Q: Which surface does this nanobody cover on its target, the polymerase beta nucleotidyltransferase domain-containing protein from Campylobacterota?

The target sequence is: MRLQRSEIDIIKSTLHEIIDDAKIFLFGSRTDDTKKGGDIDLFVQTRKSITLKDELKILSRMELRGIGRKIDLIIQTPQTPPQKLFETILKEGILL

The starting nanobody is: EVQLVESGGGLVQAGGSLRLSCVASGIDNIFILMAWYRQPPGNERDWVATISRFGTDYADSVKGRFTVSRDNAKNTLYLQMNSLEPEDTATYYCWDFLYRIWGQGTLVTVSS

Modelled complex:
Amino acid sequence: MRLQRSEIDIIKSTLHEIIDDAKIFLFGSRTDDTKKGGDIDLFVQTRKSITLKDELKILSRMELRGIGRKIDLIIQTPQTPPQKLFETILKEGILL
Amino acid sequence: EVQLVESGGGLVQAGGSLRLSCVASGIDNIFILMAWYRQPPGNERDWVATISRFGTDYADSVKGRFTVSRDNAKNTLYLQMNSLEPEDTATYYCWDFLYRIWGQGTLVTVSS
């Protein structure tokens, strides 16, 4: 994992402004040693319905608050269909 | 706005092959995590295959027969289906986990 404490704080506070029940997992940072750790991969679980507008607002605020790296944000809501990668993220990801 | 449009469905004889496409349109986007699902007549929508930057994965019922792939330059997800059997009859859907949207579906009918 290649996150600074300040980045973690921005991610958590910004997500919780819009998704107050968010459980936030960091994943994917150890999958390819040949690439620079450029992207931040976040998996968020919530019981709320989240619009694309909400998601874009979250990403925009993170950028304005100092996250300079691209964030890939995958949100699991009650409407999200199941798939095996989520099990892996929940077992091996880092709860923020 | 982002839309997913599946195509390539149709009627095919058992043992045959078919390739489905799912084209994303509306914005410049990178597919990070996408999947194919299928809904057999009168049944629930079942997971078929997933592709991400971590690789590919398949439901046991299609492993070895189906291959998921993508062409990021064309914003297109593919499902190559080989050795088709009547139980593969379903409406096939693609799903984008980043944008949380479904396509409209494409019907695959496999005759005996």

A: It covers strands carrying acidic Asp41 and Asp72 and hydrophobic Ile74, along with nearby loops and helices bearing Phe27, Glu55 and the stretch from Thr80 to Phe86. Numbering runs sequentially along each chain, without an antibody scheme. Every structure and outcome here is computed, and none rests on a binding measurement.

Q: Each mutant is compared with the incumbent, the best design so far. What happens with L33P and F97I? In the binder, CDR1 Leu33 rests on target Ile74 and Leu85, and CDR3 Phe97 on target Thr80, Gln83 and Phe86.

A: The pair is predicted to be damaging, and no reliable binding arrangement emerges. Proline may distort the backbone and isoleucine offers less surface than a ring, but their effects cannot be separated.

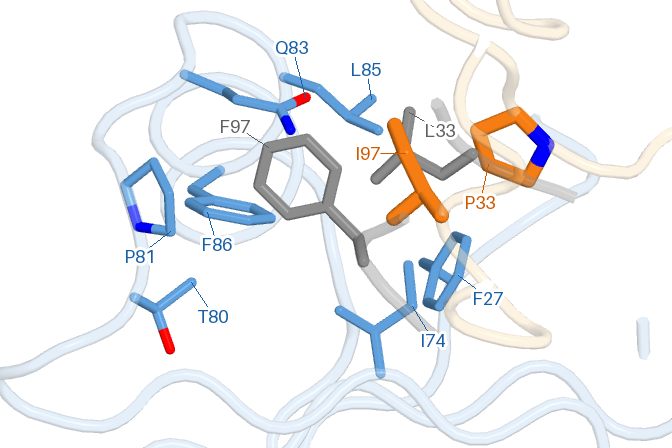
L33P and F97I near target Ile74, Leu85 and Phe86, with old side chains gray, new ones orange and target residues blue. The close-ups each come from a single predicted structure, whose polar contacts are dashed; the description keeps to bonds found in a majority of the models.

Q: What about L33V with L98E? Leu33 has those same partners, while CDR3 Leu98 grazes target Glu55 and Leu73.

A: This mutant is predicted to be damaging too, with its placement uncertain. Valine may fall short of the hydrophobic patch, or glutamate may be repelled by target Glu55.

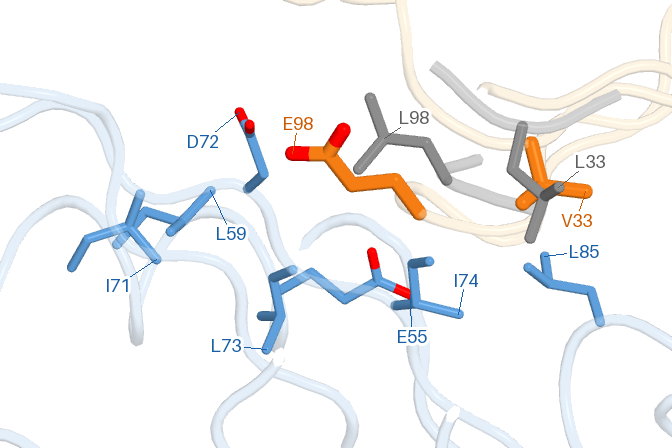
L33V and L98E with target Glu55, Leu73, Ile74 and Leu85.

Q: CDR3 Arg100 forms a salt bridge with target Glu55, lies against target Ile50 and hydrogen-bonds to its backbone. How does R100N fare?

A: On its own, it is predicted to be damaging. The complex cannot be modelled with confidence, but short, neutral asparagine presumably lacks the reach and charge that Glu55 favors.

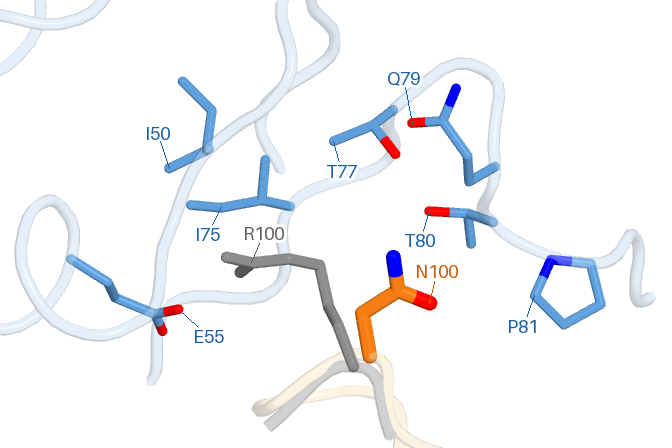
R100N, laid onto the earlier design's pose, near target Ile50 and Glu55.

Q: In CDR2, Arg53 makes salt bridges with target Asp41 and Asp72, and Phe54 sits against target Phe27 and Gly28. What do R53A and F54V do?

A: Together they are predicted to be damaging, leaving no dependable pose. Removing the charge and the ring at once probably leaves this loop little to hold with.

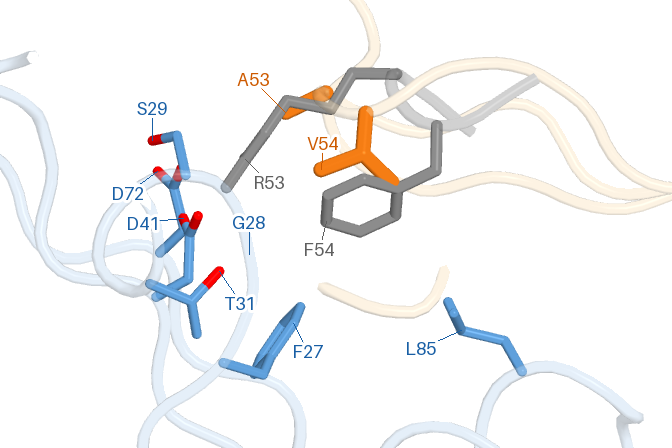
R53A and F54V beside target Phe27, Gly28, Asp41 and Asp72.

Q: And R53N with F54W, replacing the same salt-bridging arginine and the same ring?

A: That combination is predicted to be strongly advantageous and becomes the incumbent. Asn53 only brushes target Asp72. Trp54 keeps target Phe27 and Gly28, extends to Asp41, Asp72 and Ile74, and hydrogen-bonds to Asp41. Binder Thr50 also meets target Gln83. The indole's broad face and NH donor plausibly outweigh the lost salt bridges, although neither substitution is tested alone.

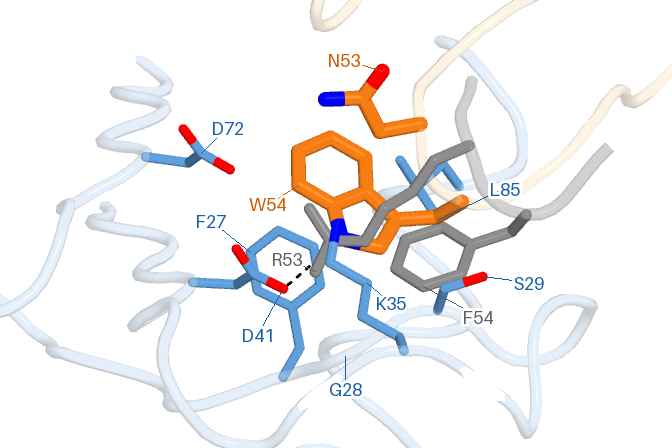
R53N and F54W among target Phe27, Gly28, Asp41 and Asp72.

Q: Binder Leu98 now touches target Ile74, while Arg100 pairs with target Glu55 and bonds to the backbone of Ile50 and Thr51. What follows from L98N and R100W?

A: The prediction is a severely damaging effect, with no trustworthy pose. Losing the positive charge fits the R100N result, though polar asparagine beside Ile74 may add to the cost.

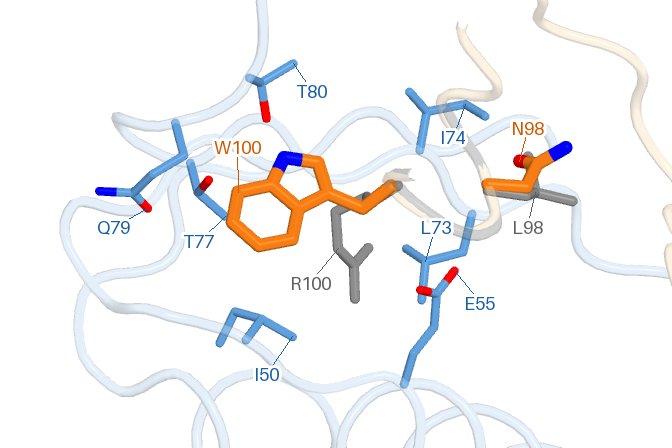
L98N and R100W, laid onto the earlier design's pose, near target Ile50, Glu55 and Ile74.

Q: How about L33P with Y99R? Binder Leu33 contacts target Ile74, Leu85 and Phe86, and CDR3 Tyr99 leans on target Leu52.

A: These are predicted to be highly damaging, and the binding mode is unresolved. Both alter residues facing hydrophobic partners, which may suit neither a rigid proline nor a charged arginine.

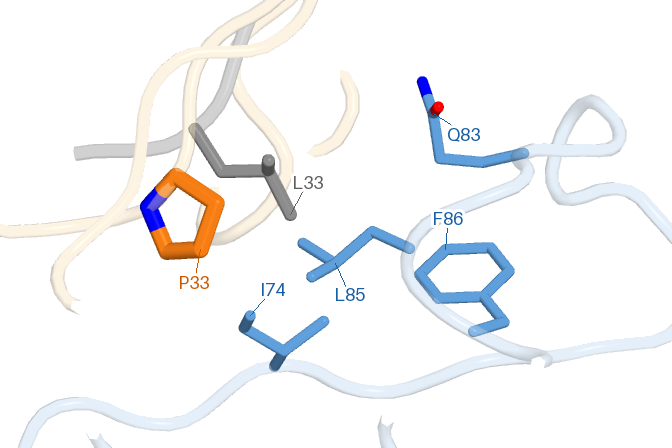
L33P near target Ile74, Gln83, Leu85 and Phe86.

Q: CDR1 Ile32 lies against target Asp72. Does I32L matter?

A: It is predicted to be tolerated, ranking about level, so the incumbent stays. Leucine keeps Asp72 and also reaches target Ile74, but the added contact brings no evident benefit.

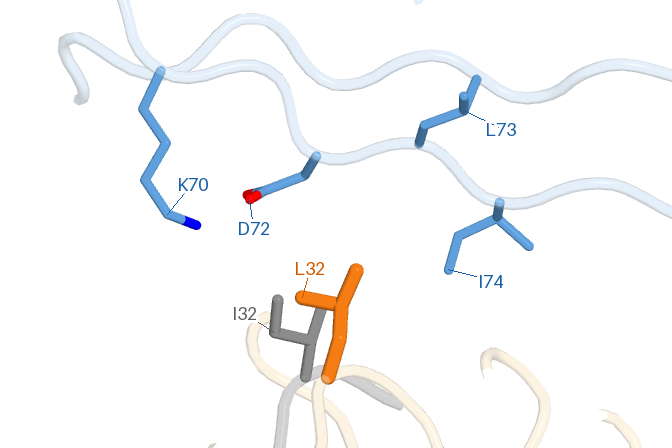
I32L beside target Asp72 and Ile74.

Q: What of F97W and L98F? Binder Phe97 nestles against target Thr80, Pro81, Gln83 and Phe86, and Leu98 against Ile74.

A: Enlarging both is predicted to be very damaging. No convincing complex forms in the model, perhaps because the bulkier neighbors crowd CDR3 against the target.

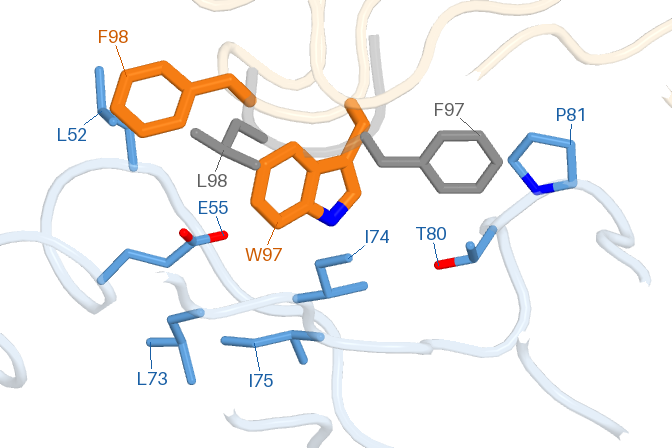
F97W and L98F near target Ile74, Thr80 and Pro81.

Q: Binder Trp54 spans the patch from target Phe27 to Ile74 and bonds to Asp41, while Arg100 holds target Glu55 and nearby backbone. What is expected of W54L with R100S?

A: A heavily damaging result is predicted, without a settled pose. Leucine cannot donate the indole's hydrogen bond and serine cannot form a salt bridge, so either loss could be responsible.

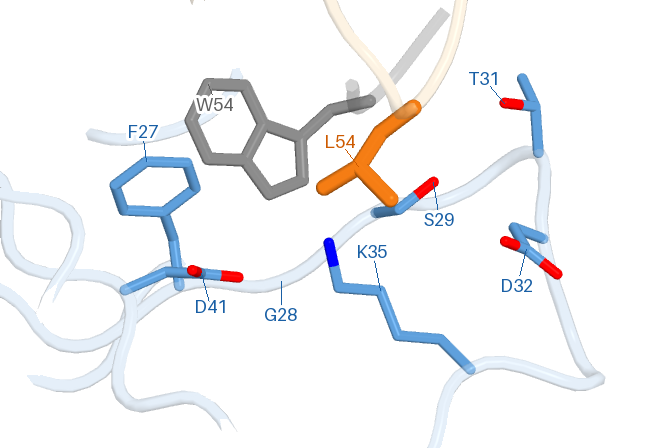
W54L, laid onto the earlier design's pose, near target Phe27, Gly28 and Asp41.

Q: Next come N53K and L98V, where binder Asn53 skims target Asp72 and Leu98 rests on target Ile74. What changes?

A: This mutant is predicted to be advantageous, and both substitutions are carried forward. Lys53 forms salt bridges with target Asp39, Asp41 and Asp72. Val98 only grazes target Glu55 and Ile74, and binder Thr50 loses its contact with Gln83. Restoring positive charge beside the acidic cluster is the likelier explanation, though valine may contribute.

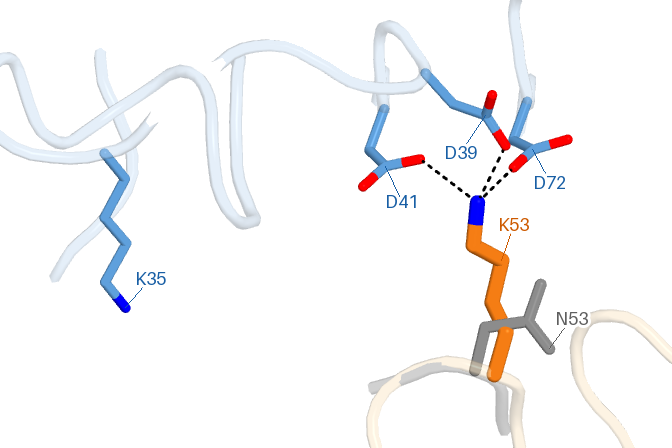
N53K facing target Asp39, Asp41 and Asp72.

Q: F97Y adds a hydroxyl to the binder ring that touches target Thr80, Pro81, Gln83 and Phe86. With what effect?

A: It is predicted to be advantageous and gives a new incumbent. Tyr97 takes different partners, lying on target Ile74 and hydrogen-bonding to Glu55 and the Ile75 backbone. Those bonds probably explain the gain.

The interface also shifts. Binder Ile32 gains target Ile74, and binder Leu33 and Thr50 gain Gln83. Leu33 leaves target Ile74 and Leu85, and Lys53 loses its bridge to Asp41.

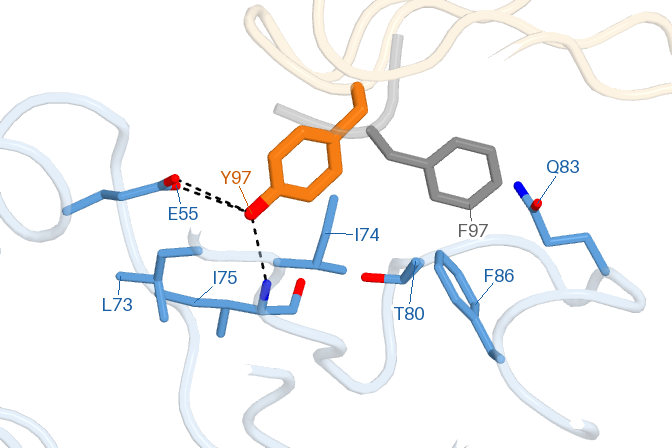
F97Y with target Glu55, Ile74, Ile75 and Phe86.

Q: CDR1 Asp28 has no lasting contact with the target. What does D28G do?

A: The substitution is predicted to be tolerated, with no real change, and is not kept. Glycine makes no steady contact either, consistent with a position outside the interface.

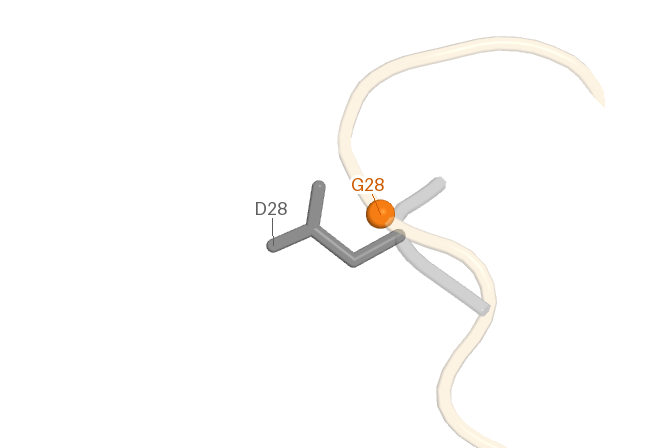
D28G, with no target residue close enough to be drawn.

Q: And F31I with I32L? Binder Phe31 has no regular partner, while Ile32 touches target Ile74.

A: Predicted to be tolerated, the pair ranks about even and leaves the incumbent in place. Ile31 stays unengaged, Leu32 meets target Asp72 and Ile74, and binder Trp54 picks up target Leu85. As before, the two isomers seem interchangeable at position 32.

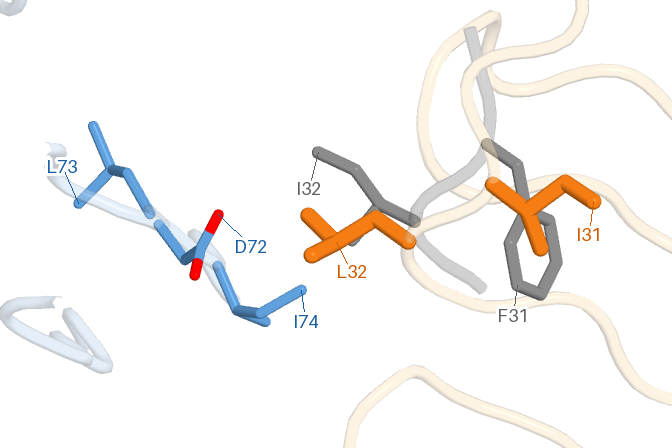
F31I and I32L near target Asp72, Leu73 and Ile74.

Q: What if D28G is combined with T56L? Neither Asp28 nor CDR2 Thr56 steadily touches the target.

A: The effect is predicted to be neutral, so these are tolerated but not adopted. Neither new residue finds a stable partner, which probably explains the indifference.

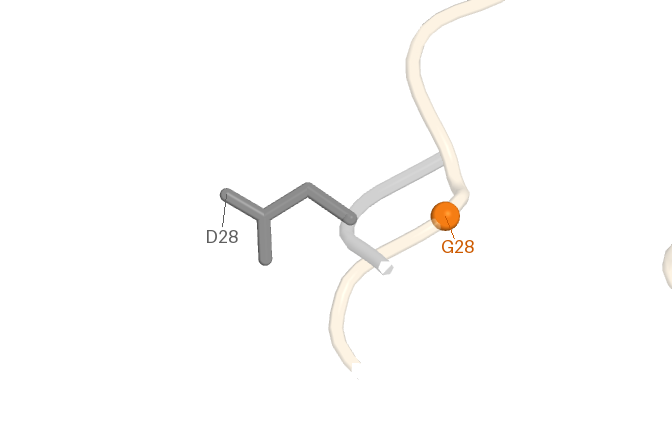
D28G, shown with no target residue within drawing range.

Q: Binder Leu33 now sits against target Gln83 and Phe86. How does L33R do?

A: By itself it is predicted to be severely damaging, and the nanobody cannot be placed reliably. A long, charged side chain probably fits poorly in this largely hydrophobic spot. This isolates position 33 as sensitive, in keeping with the proline and valine mutants.

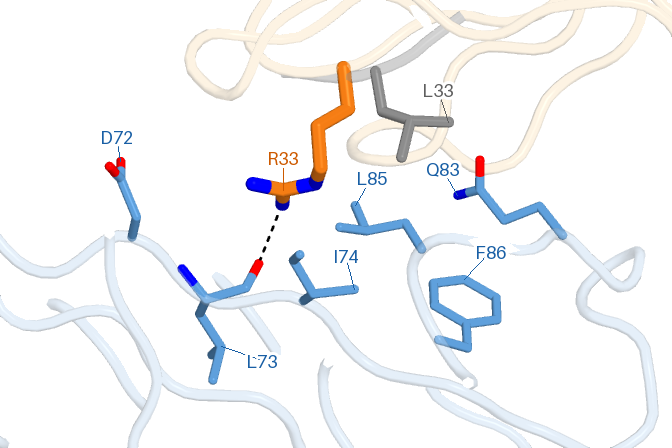
L33R near target Ile74, Gln83, Leu85 and Phe86.

Q: In CDR2, Thr50 touches and hydrogen-bonds to target Gln83, and Asp57 lies against target Lys84. What about T50I with D57T?

A: The pair is predicted to be strongly damaging. Both new residues still touch the same partners, but the Gln83 hydrogen bond disappears. Binder Leu33 also loses target Phe86, and framework Tyr37 loses its bond to the Pro81 backbone. The missing hydroxyl at 50 or the missing negative charge near Lys84 could be the cause.

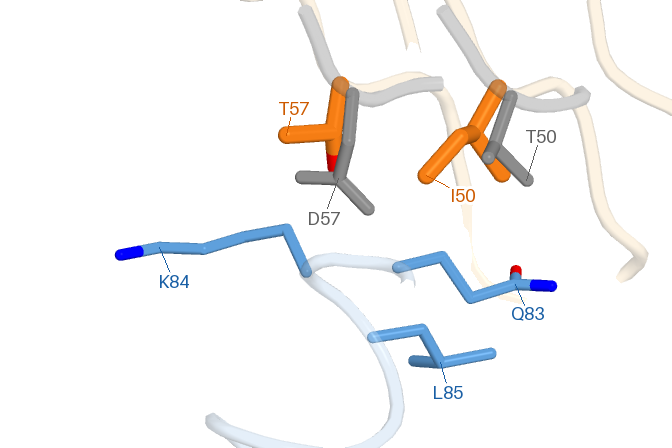
T50I and D57T beside target Gln83, Lys84 and Leu85.

Q: Which design is best overall?

A: The incumbent carrying R53K, F54W, F97Y and L98V. It is predicted to be far better than the start, with a confidently modelled interface.

Its sequence is: EVQLVESGGGLVQAGGSLRLSCVASGIDNIFILMAWYRQPPGNERDWVATISKWGTDYADSVKGRFTVSRDNAKNTLYLQMNSLEPEDTATYYCWDYVYRIWGQGTLVTVSS

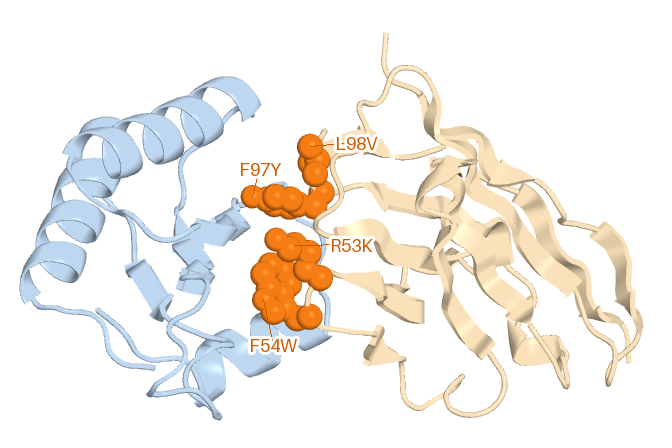
The whole final complex, with the target pale blue, the binder pale orange and side chains that differ from the start as orange spheres.

Q: What does this target want from a binder?

A: The predictions favor hydrogen-bonding aromatics supported by positive charges. Binder Trp54 covers target Phe27 and Ile74 while bonding to Asp41, and Tyr97 bonds to Glu55 and the Ile75 backbone. Lys53 pairs with target Asp72, and Arg100 with Glu55. These two binder charges and the tyrosine are well matched to an acidic surface, though the evidence for Lys53, like that for Trp54, comes from paired substitutions.

On the other side, the models favor leucine at binder position 33 against target Phe86, with Thr50 and Asp57 kept beside Gln83 and Lys84. Binder Tyr37, Trp47, Trp95 and Trp102 line the target's Thr80 to Lys84 stretch, although none is varied here. Position 32 accepts either isoleucine or leucine, and 28, 31 and 56 appear permissive.

The clearest things to avoid are arginine at 33 and removing the charge at 100. Paired substitutions also argue against proline or valine at 33, aliphatic residues at 54, a polar residue at 98, and enlarging 97 and 98 together.